# Antibody Fv variants against a Streptomyces barrel-like protein

The target was an allene oxide cyclase barrel-like domain-containing protein from Streptomyces, possibly a single domain of the full protein. Its site combined β-strands, neighbouring loops and a C-terminal tail rich in proline and arginine.

Target sequence: MDGSGPAPDDLLSLLDVSLHTEERGRIGVPLEDGAEPLVVAEGTVVSLGLTFRLGDAVDGLVFEEEHTRDGRVVDRTRTVLGGFRRGGPYEVWLPPRRLPIGRAHCGLYRVGGRLTDGSGRELARTGHRLRLVHVGATPPPRPTTPPRPAPPSRPAPLTRPAPGA

Starting Fv: VH: QVQLVQSGAEVKKPGASVKVSCKASGYTFENYYMHWVRQAPGQGLEWMGYIDLDDGDTSYHQNFKDRVTMTRDTSISTAYMELSRLRSDDTAVYYCARHGQVIIRDGNNIIWGQGTTVTVSS VL: DIVMSQSPSSLSASVGDRVTITCKSSQSYSKNDPRDLYIAWYQQKPGKSPKLLIYWAFFLDSGVPDRFSGSGSGTDFTLTISSLQPEDFATYYCQQFYGGWTFGQGTKLEIK

All structures and binding outcomes here were computed predictions, with no affinity measurements behind them. Binder residues are labelled HC (heavy chain) or LC (light chain), and unlabelled residues belong to the target. Numbering is sequential along each chain and follows no antibody scheme.

In the starting model, the third heavy-chain loop, CDR-H3, formed backbone hydrogen bonds with target Glu91 and Trp93, while the light chain rested against a patch including Val45, Pro95 and Pro96. Each round applied replacements to the incumbent, the best design so far.

## Round 1

HC p.Tyr33Asn, HC p.His99Tyr and LC p.Trp56Glu were applied together. HC Tyr33 had grazed target Arg154, Arg160 and Pro161, HC His99 had no stable contact, and LC Trp56 had lain against Pro95 and Pro96.

Predicted affinity fell sharply, and the variant could not be placed reliably. Exchanging an aromatic ring for a carboxylate beside two prolines was a plausible cause, though the three effects were inseparable.

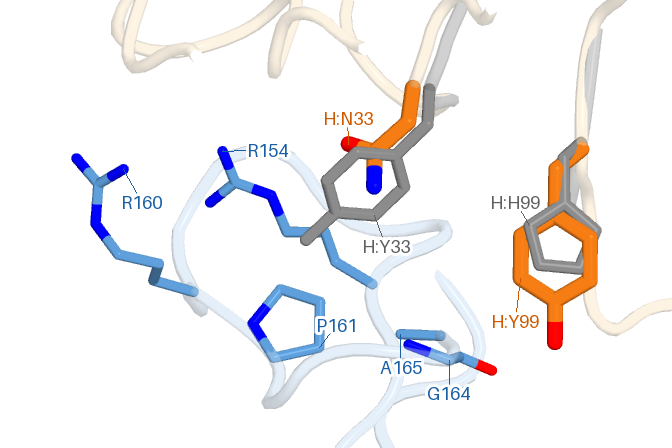
HC p.Tyr33Asn and HC p.His99Tyr overlaid on the earlier pose, with old side chains gray, new ones orange, and target residues including Arg154, Arg160 and Pro161 blue. Here and below, any dashes link polar atoms that lie close in one sampled model; the text follows the consensus of the predictions, so the two can differ.

## Round 2

HC p.Tyr33Asn was paired with LC p.Leu37Lys. The tyrosine had brushed the target's tail, and the leucine had packed against Val45 and Arg97.

A steep fall in predicted affinity followed, with no dependable pose. Lysine probably suited neither the nonpolar valine nor the positive arginine, although the lost tyrosine may also have mattered.

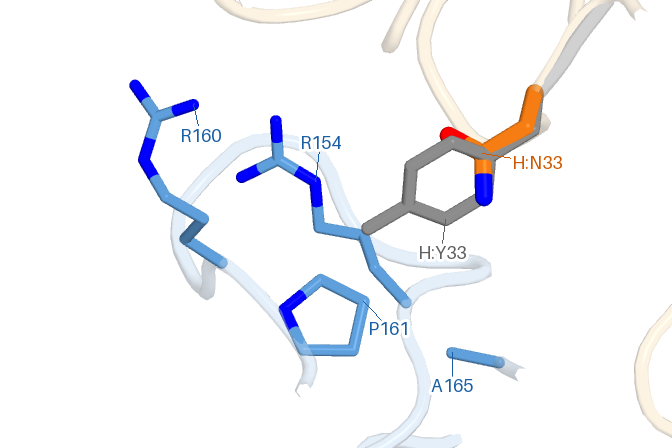
HC p.Tyr33Asn overlaid on the earlier pose near target Arg154, Arg160 and Pro161.

## Round 3

This round combined HC p.Tyr32Arg and HC p.Tyr50Ala. HC Tyr32 had no regular partner, and HC Tyr50 had only just reached target Pro163.

Predicted affinity held about level, and the starting design remained the incumbent. The pose shifted, with neither new residue in steady contact, suggesting that these rings had contributed little at this stage.

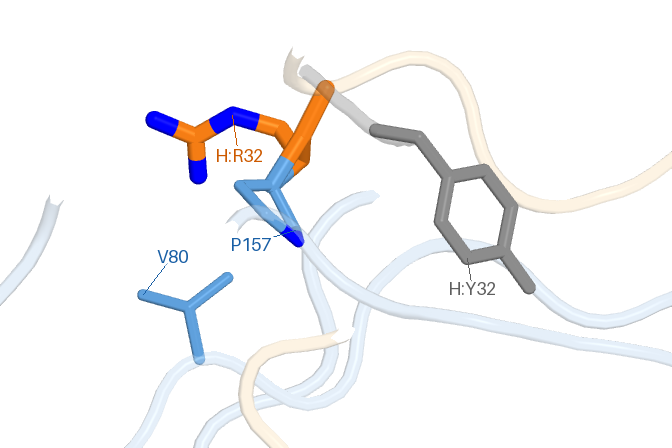
HC p.Tyr32Arg near target Val80 and Pro157, with the old binder overlaid on the new pose.

## Round 4

The replacements were HC p.Tyr33Val, HC p.Ile104Pro and LC p.Phe97Val. HC Tyr33 had skimmed the tail, HC Ile104 had rested on target Val92, and LC Phe97 had no lasting contact.

Predicted affinity fell. In a shifted pose, HC Val33 grazed Arg160, HC Pro104 grazed Glu91, and LC Val97 had no partner. HC Ile103 also lost its packing against Trp93, as did LC Phe59 against Pro96. Proline restricts the backbone and lacks an amide hydrogen, so it may have distorted the strand-pairing segment of CDR-H3.

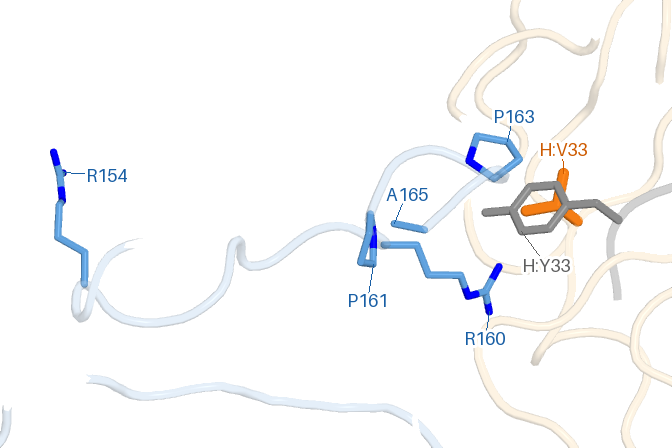
HC p.Tyr33Val beside target Arg154, Arg160 and Pro161.

## Round 5

LC p.Trp56Ile was tested alone, replacing the CDR-L2 ring that had covered target Pro95 and Pro96.

Predicted affinity dropped steeply, and no convincing pose emerged. Hydrophobicity alone appeared insufficient here. Proline rings stack well on a broad aromatic face, which the smaller, branched isoleucine cannot offer.

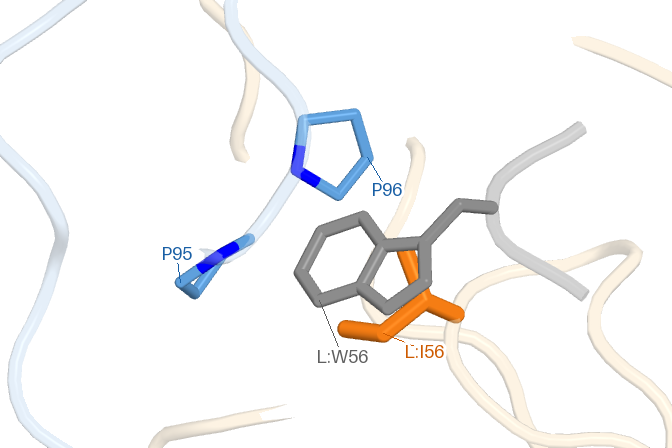
LC p.Trp56Ile beside target Pro95 and Pro96.

## Round 6

LC p.Asp36Trp replaced a CDR-L1 aspartate that had formed a salt bridge with target Arg98.

The result was a large fall in predicted affinity, without a reliable pose. Loss of the charge pair, crowding by the indole ring, or both could have been responsible.

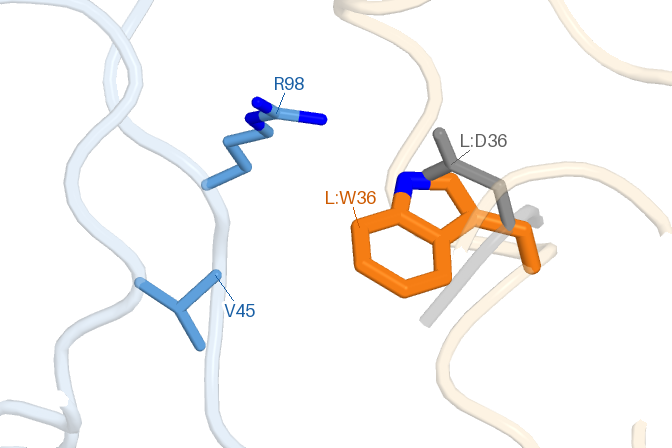
LC p.Asp36Trp near target Val45 and Arg98.

## Round 7

HC p.Gln101Phe, HC p.Gly107Glu and LC p.Arg35Trp came together. HC Gln101 had lightly touched target Pro95, Pro151, Pro152 and Ser153, while the other two had no stable contacts.

Predicted affinity rose, and all three replacements entered the incumbent. The pose moved, and HC Phe101 settled against Pro155, whereas HC Glu107 and LC Trp35 found no steady partner. The aromatic–proline contact offered a likely explanation, but it was not tested in isolation.

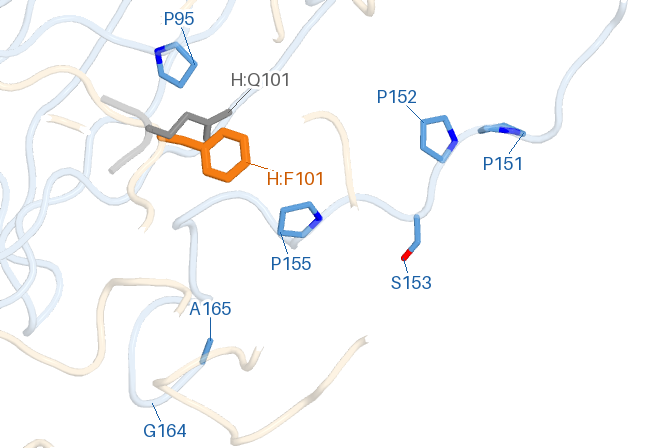
HC p.Gln101Phe among target Pro95, Pro151, Pro152, Ser153 and Pro155.

## Round 8

LC p.Asn32Gly accompanied LC p.Phe59Asp. In the new incumbent, LC Asn32 had no persistent contact, while LC Phe59 lay against target Trp93 and Pro96.

Predicted affinity fell heavily, leaving the pose uncertain. A short, charged aspartate was probably a poor match for that nonpolar patch, and glycine may also have loosened CDR-L1.

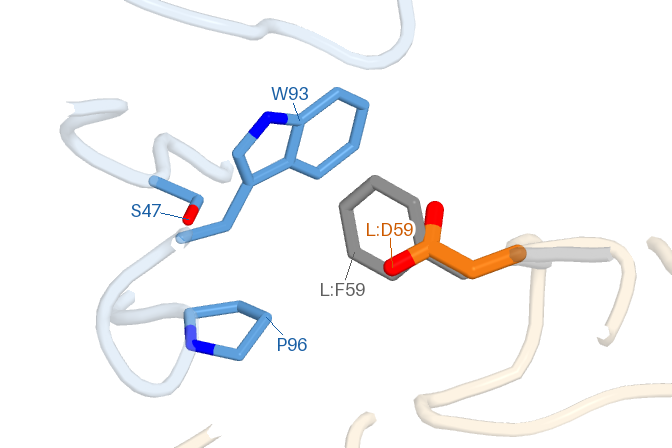
LC p.Phe59Asp overlaid on the earlier pose near target Ser47, Trp93 and Pro96.

## Round 9

The variant carried HC p.Tyr50Leu, LC p.Ser28Phe and LC p.Leu37Trp. HC Tyr50 had no steady partner, LC Ser28 had met target Pro143, and LC Leu37 had sat against Val45 and Arg97.

Predicted affinity declined. In the shifted pose, LC Trp37 kept Val45 but lost Arg97, LC Phe28 had no stable contact, and HC Leu50 grazed Pro155. LC Trp56 gained packing against Trp93 and Leu94, while LC Phe59 lost Pro96. The bulkier CDR-L1 residues may have reseated the light chain less favourably despite those gains.

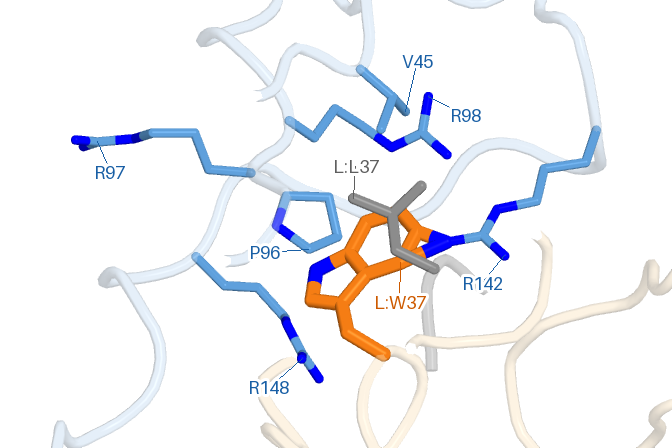
LC p.Leu37Trp near target Val45, Pro96, Arg97 and Arg98.

## Round 10

LC p.Leu37Asp changed only the leucine that had packed against target Val45 and Arg97.

Predicted affinity fell far below the incumbent's, and no trustworthy pose was found. Nearby arginines apparently could not compensate for putting a carboxylate beside valine. Together with the lysine and tryptophan variants, this suggested a preference for a medium-sized nonpolar side chain.

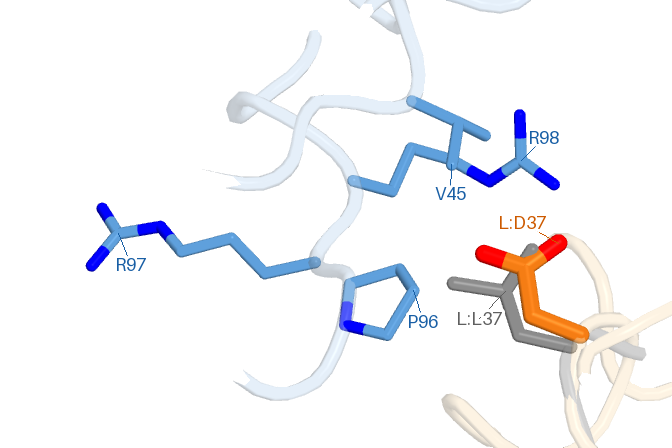
LC p.Leu37Asp overlaid on the earlier pose near target Val45, Arg97 and Arg98.

## Round 11

HC p.Tyr33Val and HC p.Tyr50Ile were combined with HC p.Arg105Asp. HC Tyr33 had rested on target Ala156, and HC Tyr50 had no regular contact. HC Arg105 had packed against Glu91 and Trp93, with a backbone hydrogen bond to Glu91.

The fall in predicted affinity was large, and the binder had no reliable placement. Repulsion between the new aspartate and Glu91 was a reasonable suspect, alongside the lost tyrosine packing.

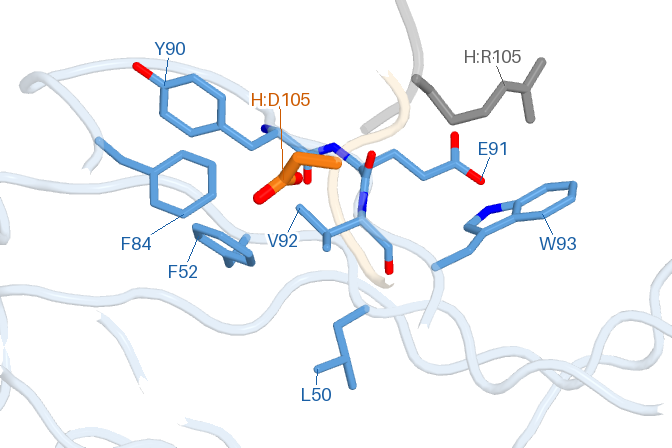
HC p.Arg105Asp overlaid on the earlier pose near target Glu91, Val92 and Trp93.

## Round 12

HC p.Gly100Arg replaced a CDR-H3 glycine that had no consistent target contact.

Predicted affinity rose, making this variant the incumbent. The pose shifted, but the arginine had no steady partner either, so direct contacts did not explain the gain. Removing a flexible glycine may have helped shape the loop.

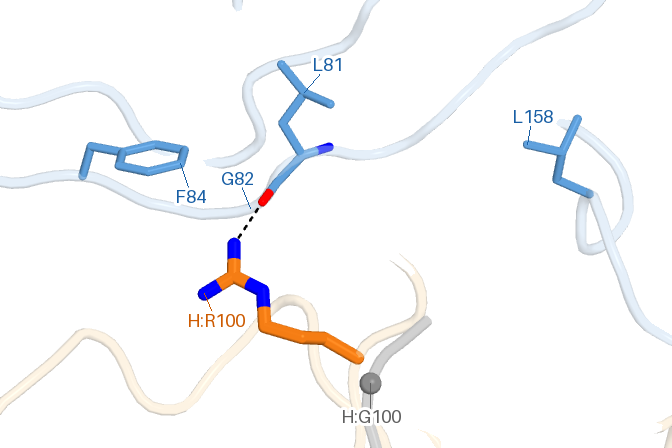
HC p.Gly100Arg near target Leu81, Gly82, Phe84 and Leu158.

## Round 13

HC p.Tyr50Trp was paired with HC p.Arg105Tyr. HC Tyr50 had lacked a stable contact, while HC Arg105 had lain along target Glu91 and Trp93.

This pair lowered predicted affinity. In a shifted pose, HC Tyr105 retained the backbone bond and packing with Glu91 but lost Trp93, and HC Trp50 remained unengaged. Losing that packing and the positive charge near Glu91 probably contributed.

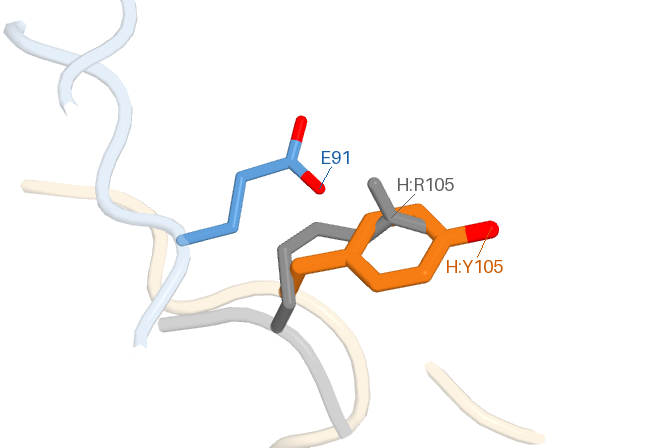
HC p.Arg105Tyr beside target Glu91, with the old binder overlaid on the new pose.

## Round 14

The replacements were HC p.Asp55Asn and HC p.Ile103Leu. HC Asp55 had no steady contact in this incumbent. HC Ile103 had held target Trp93 through both packing and a backbone hydrogen bond.

Predicted affinity went down. HC Leu103 kept both interactions, and HC Asn55 made none. As the pose moved, HC Phe29 gained Phe84, but HC Ile104 lost Val92 and HC Arg105 lost Trp93. Isoleucine's β-branching favours an extended backbone, so leucine may have positioned its neighbours less well, although the lost CDR-H2 charge could not be excluded.

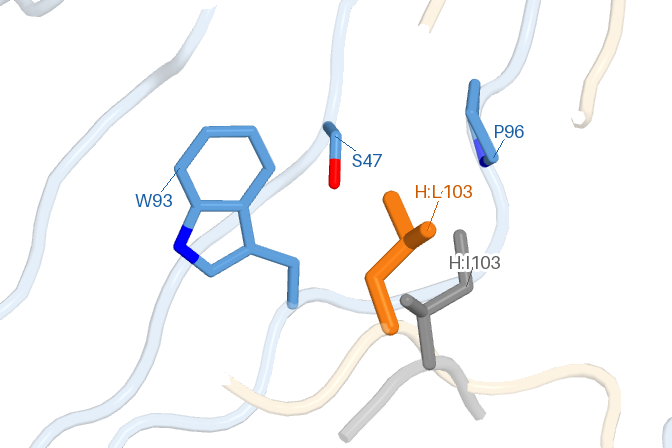
HC p.Ile103Leu near target Ser47, Trp93 and Pro96.

## Round 15

CDR-H3 received HC p.Phe101Pro, HC p.Val102Ile and HC p.Asn108Lys. HC Phe101 had by now only brushed target Pro95, HC Val102 had nestled among Leu81, Val92 and Pro95, and HC Asn108 had no lasting contact.

A fall in predicted affinity resulted. HC Pro101 still grazed Pro95, HC Ile102 kept only Leu81 and Val92, and HC Lys108 had no partner. The shifted pose let HC Arg100 hydrogen-bond to the Gly83 backbone but separated HC Ile104 from Val92. Proline's constraint or isoleucine's extra bulk may have disturbed the fit.

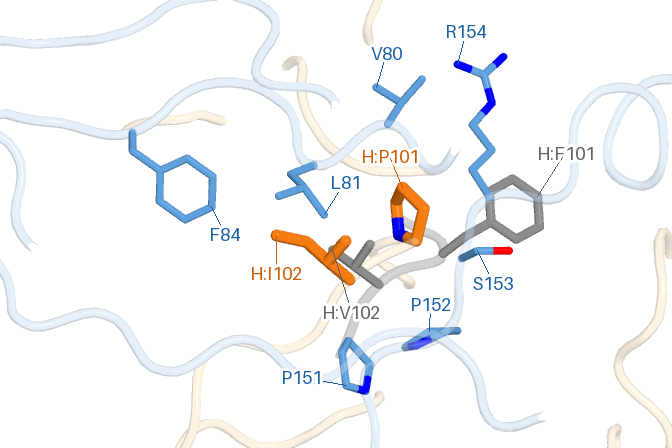
HC p.Val102Ile and HC p.Phe101Pro near target Val80, Leu81, Phe84 and Pro151 through Arg154.

## Round 16

HC p.Tyr33Asn, HC p.Val102Leu and LC p.Asn32Asp were introduced. HC Tyr33 had skimmed target Pro157, HC Val102 had contacted Leu81, Val92 and Pro95, and LC Asn32 had hydrogen-bonded to the backbone of target Ile101.

Predicted affinity fell sharply. The binder adopted a different pose, in which HC Leu102 retained Leu81 and Val92 but lost Pro95, and the other two new residues had no steady contact. Both larger side chains tried at HC position 102 had thus lost Pro95, hinting at a snug fit for valine, though neither was tested alone.

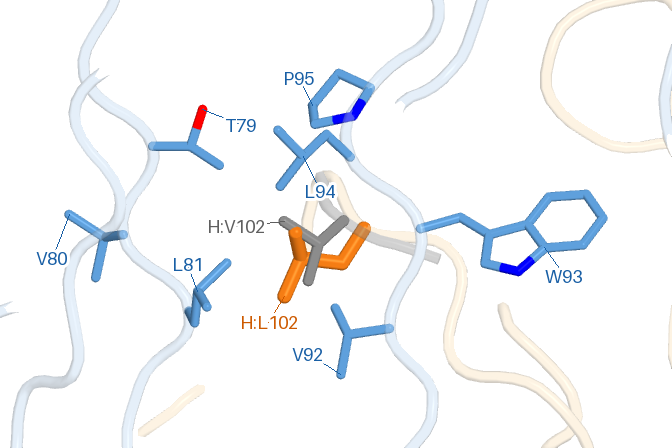
HC p.Val102Leu among target Leu81, Val92, Trp93 and Pro95.

## Round 17

HC p.Glu30Thr accompanied HC p.Arg105Lys. HC Glu30 had no stable partner, while HC Arg105 had bonded to the target's Glu91 backbone and packed against Glu91 and Trp93.

Predicted affinity rose, and both replacements were kept. In the shifted pose, HC Lys105 preserved the arginine's contacts and HC Thr30 lightly touched Gly82 and Gly83. Lysine may have fitted better while retaining the charge, but such small contact changes did not establish which replacement helped.

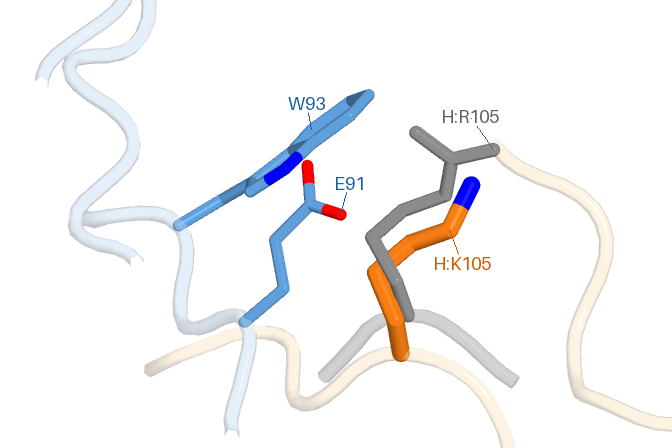
HC p.Arg105Lys beside target Glu91 and Trp93.

## The design and its interface

The round 17 variant was the overall best, with predicted affinity far above the start and a confidently modelled interface. It carried HC p.Glu30Thr, HC p.Gly100Arg, HC p.Gln101Phe, HC p.Arg105Lys, HC p.Gly107Glu and LC p.Arg35Trp.

Final Fv: VH: QVQLVQSGAEVKKPGASVKVSCKASGYTFTNYYMHWVRQAPGQGLEWMGYIDLDDGDTSYHQNFKDRVTMTRDTSISTAYMELSRLRSDDTAVYYCARHRFVIIKDENNIIWGQGTTVTVSS VL: DIVMSQSPSSLSASVGDRVTITCKSSQSYSKNDPWDLYIAWYQQKPGKSPKLLIYWAFFLDSGVPDRFSGSGSGTDFTLTISSLQPEDFATYYCQQFYGGWTFGQGTKLEIK

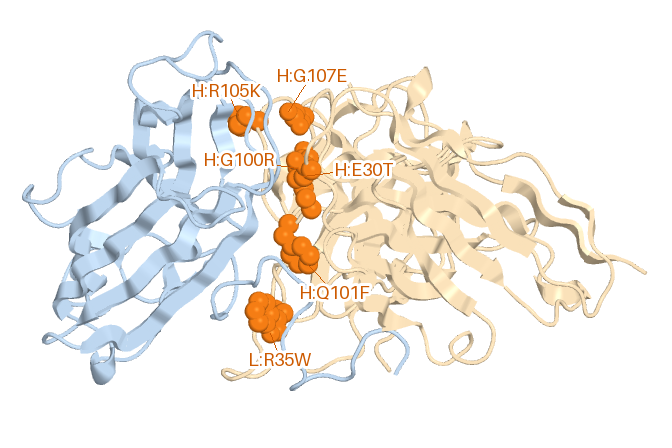
The whole final complex, with the target pale blue, the binder pale orange, and side chains differing from the start shown as orange spheres.

The predictions favoured a CDR-H3 paired with the target strand, through backbone bonds from HC Ile103 to Trp93 and from HC Lys105 to Glu91. The preferred side chains were β-branched and nonpolar at HC positions 102–104, covering Leu81, Phe84, Val92, Trp93 and Pro95, and long and positive at HC position 105.

On the light chain, they favoured aromatic LC Trp56 and LC Phe59 over the patch formed by Trp93, Pro95 and Pro96, with medium-sized LC Leu37 against Val45. LC Asp36 was strongly preferred to tryptophan in the starting design, although its salt bridge was absent from the final model.

In that model, the tail met more aromatic rings: HC Tyr33, HC Tyr50 and HC Phe101 at Pro155, LC Tyr38 at Pro151, and LC Trp35 at Arg148. HC Asp52 and HC Asp55 formed salt bridges with Arg154. Tail contacts varied between poses, making them less certain guides.

The predictions most directly disfavoured isoleucine at LC position 56, aspartate at LC position 37 and tryptophan at LC position 36. Combined replacements also argued for avoiding acids at LC positions 56 and 59 or HC position 105, loss of HC Tyr33, extra bulk at HC position 102, and proline in or beside the strand-pairing segment of CDR-H3.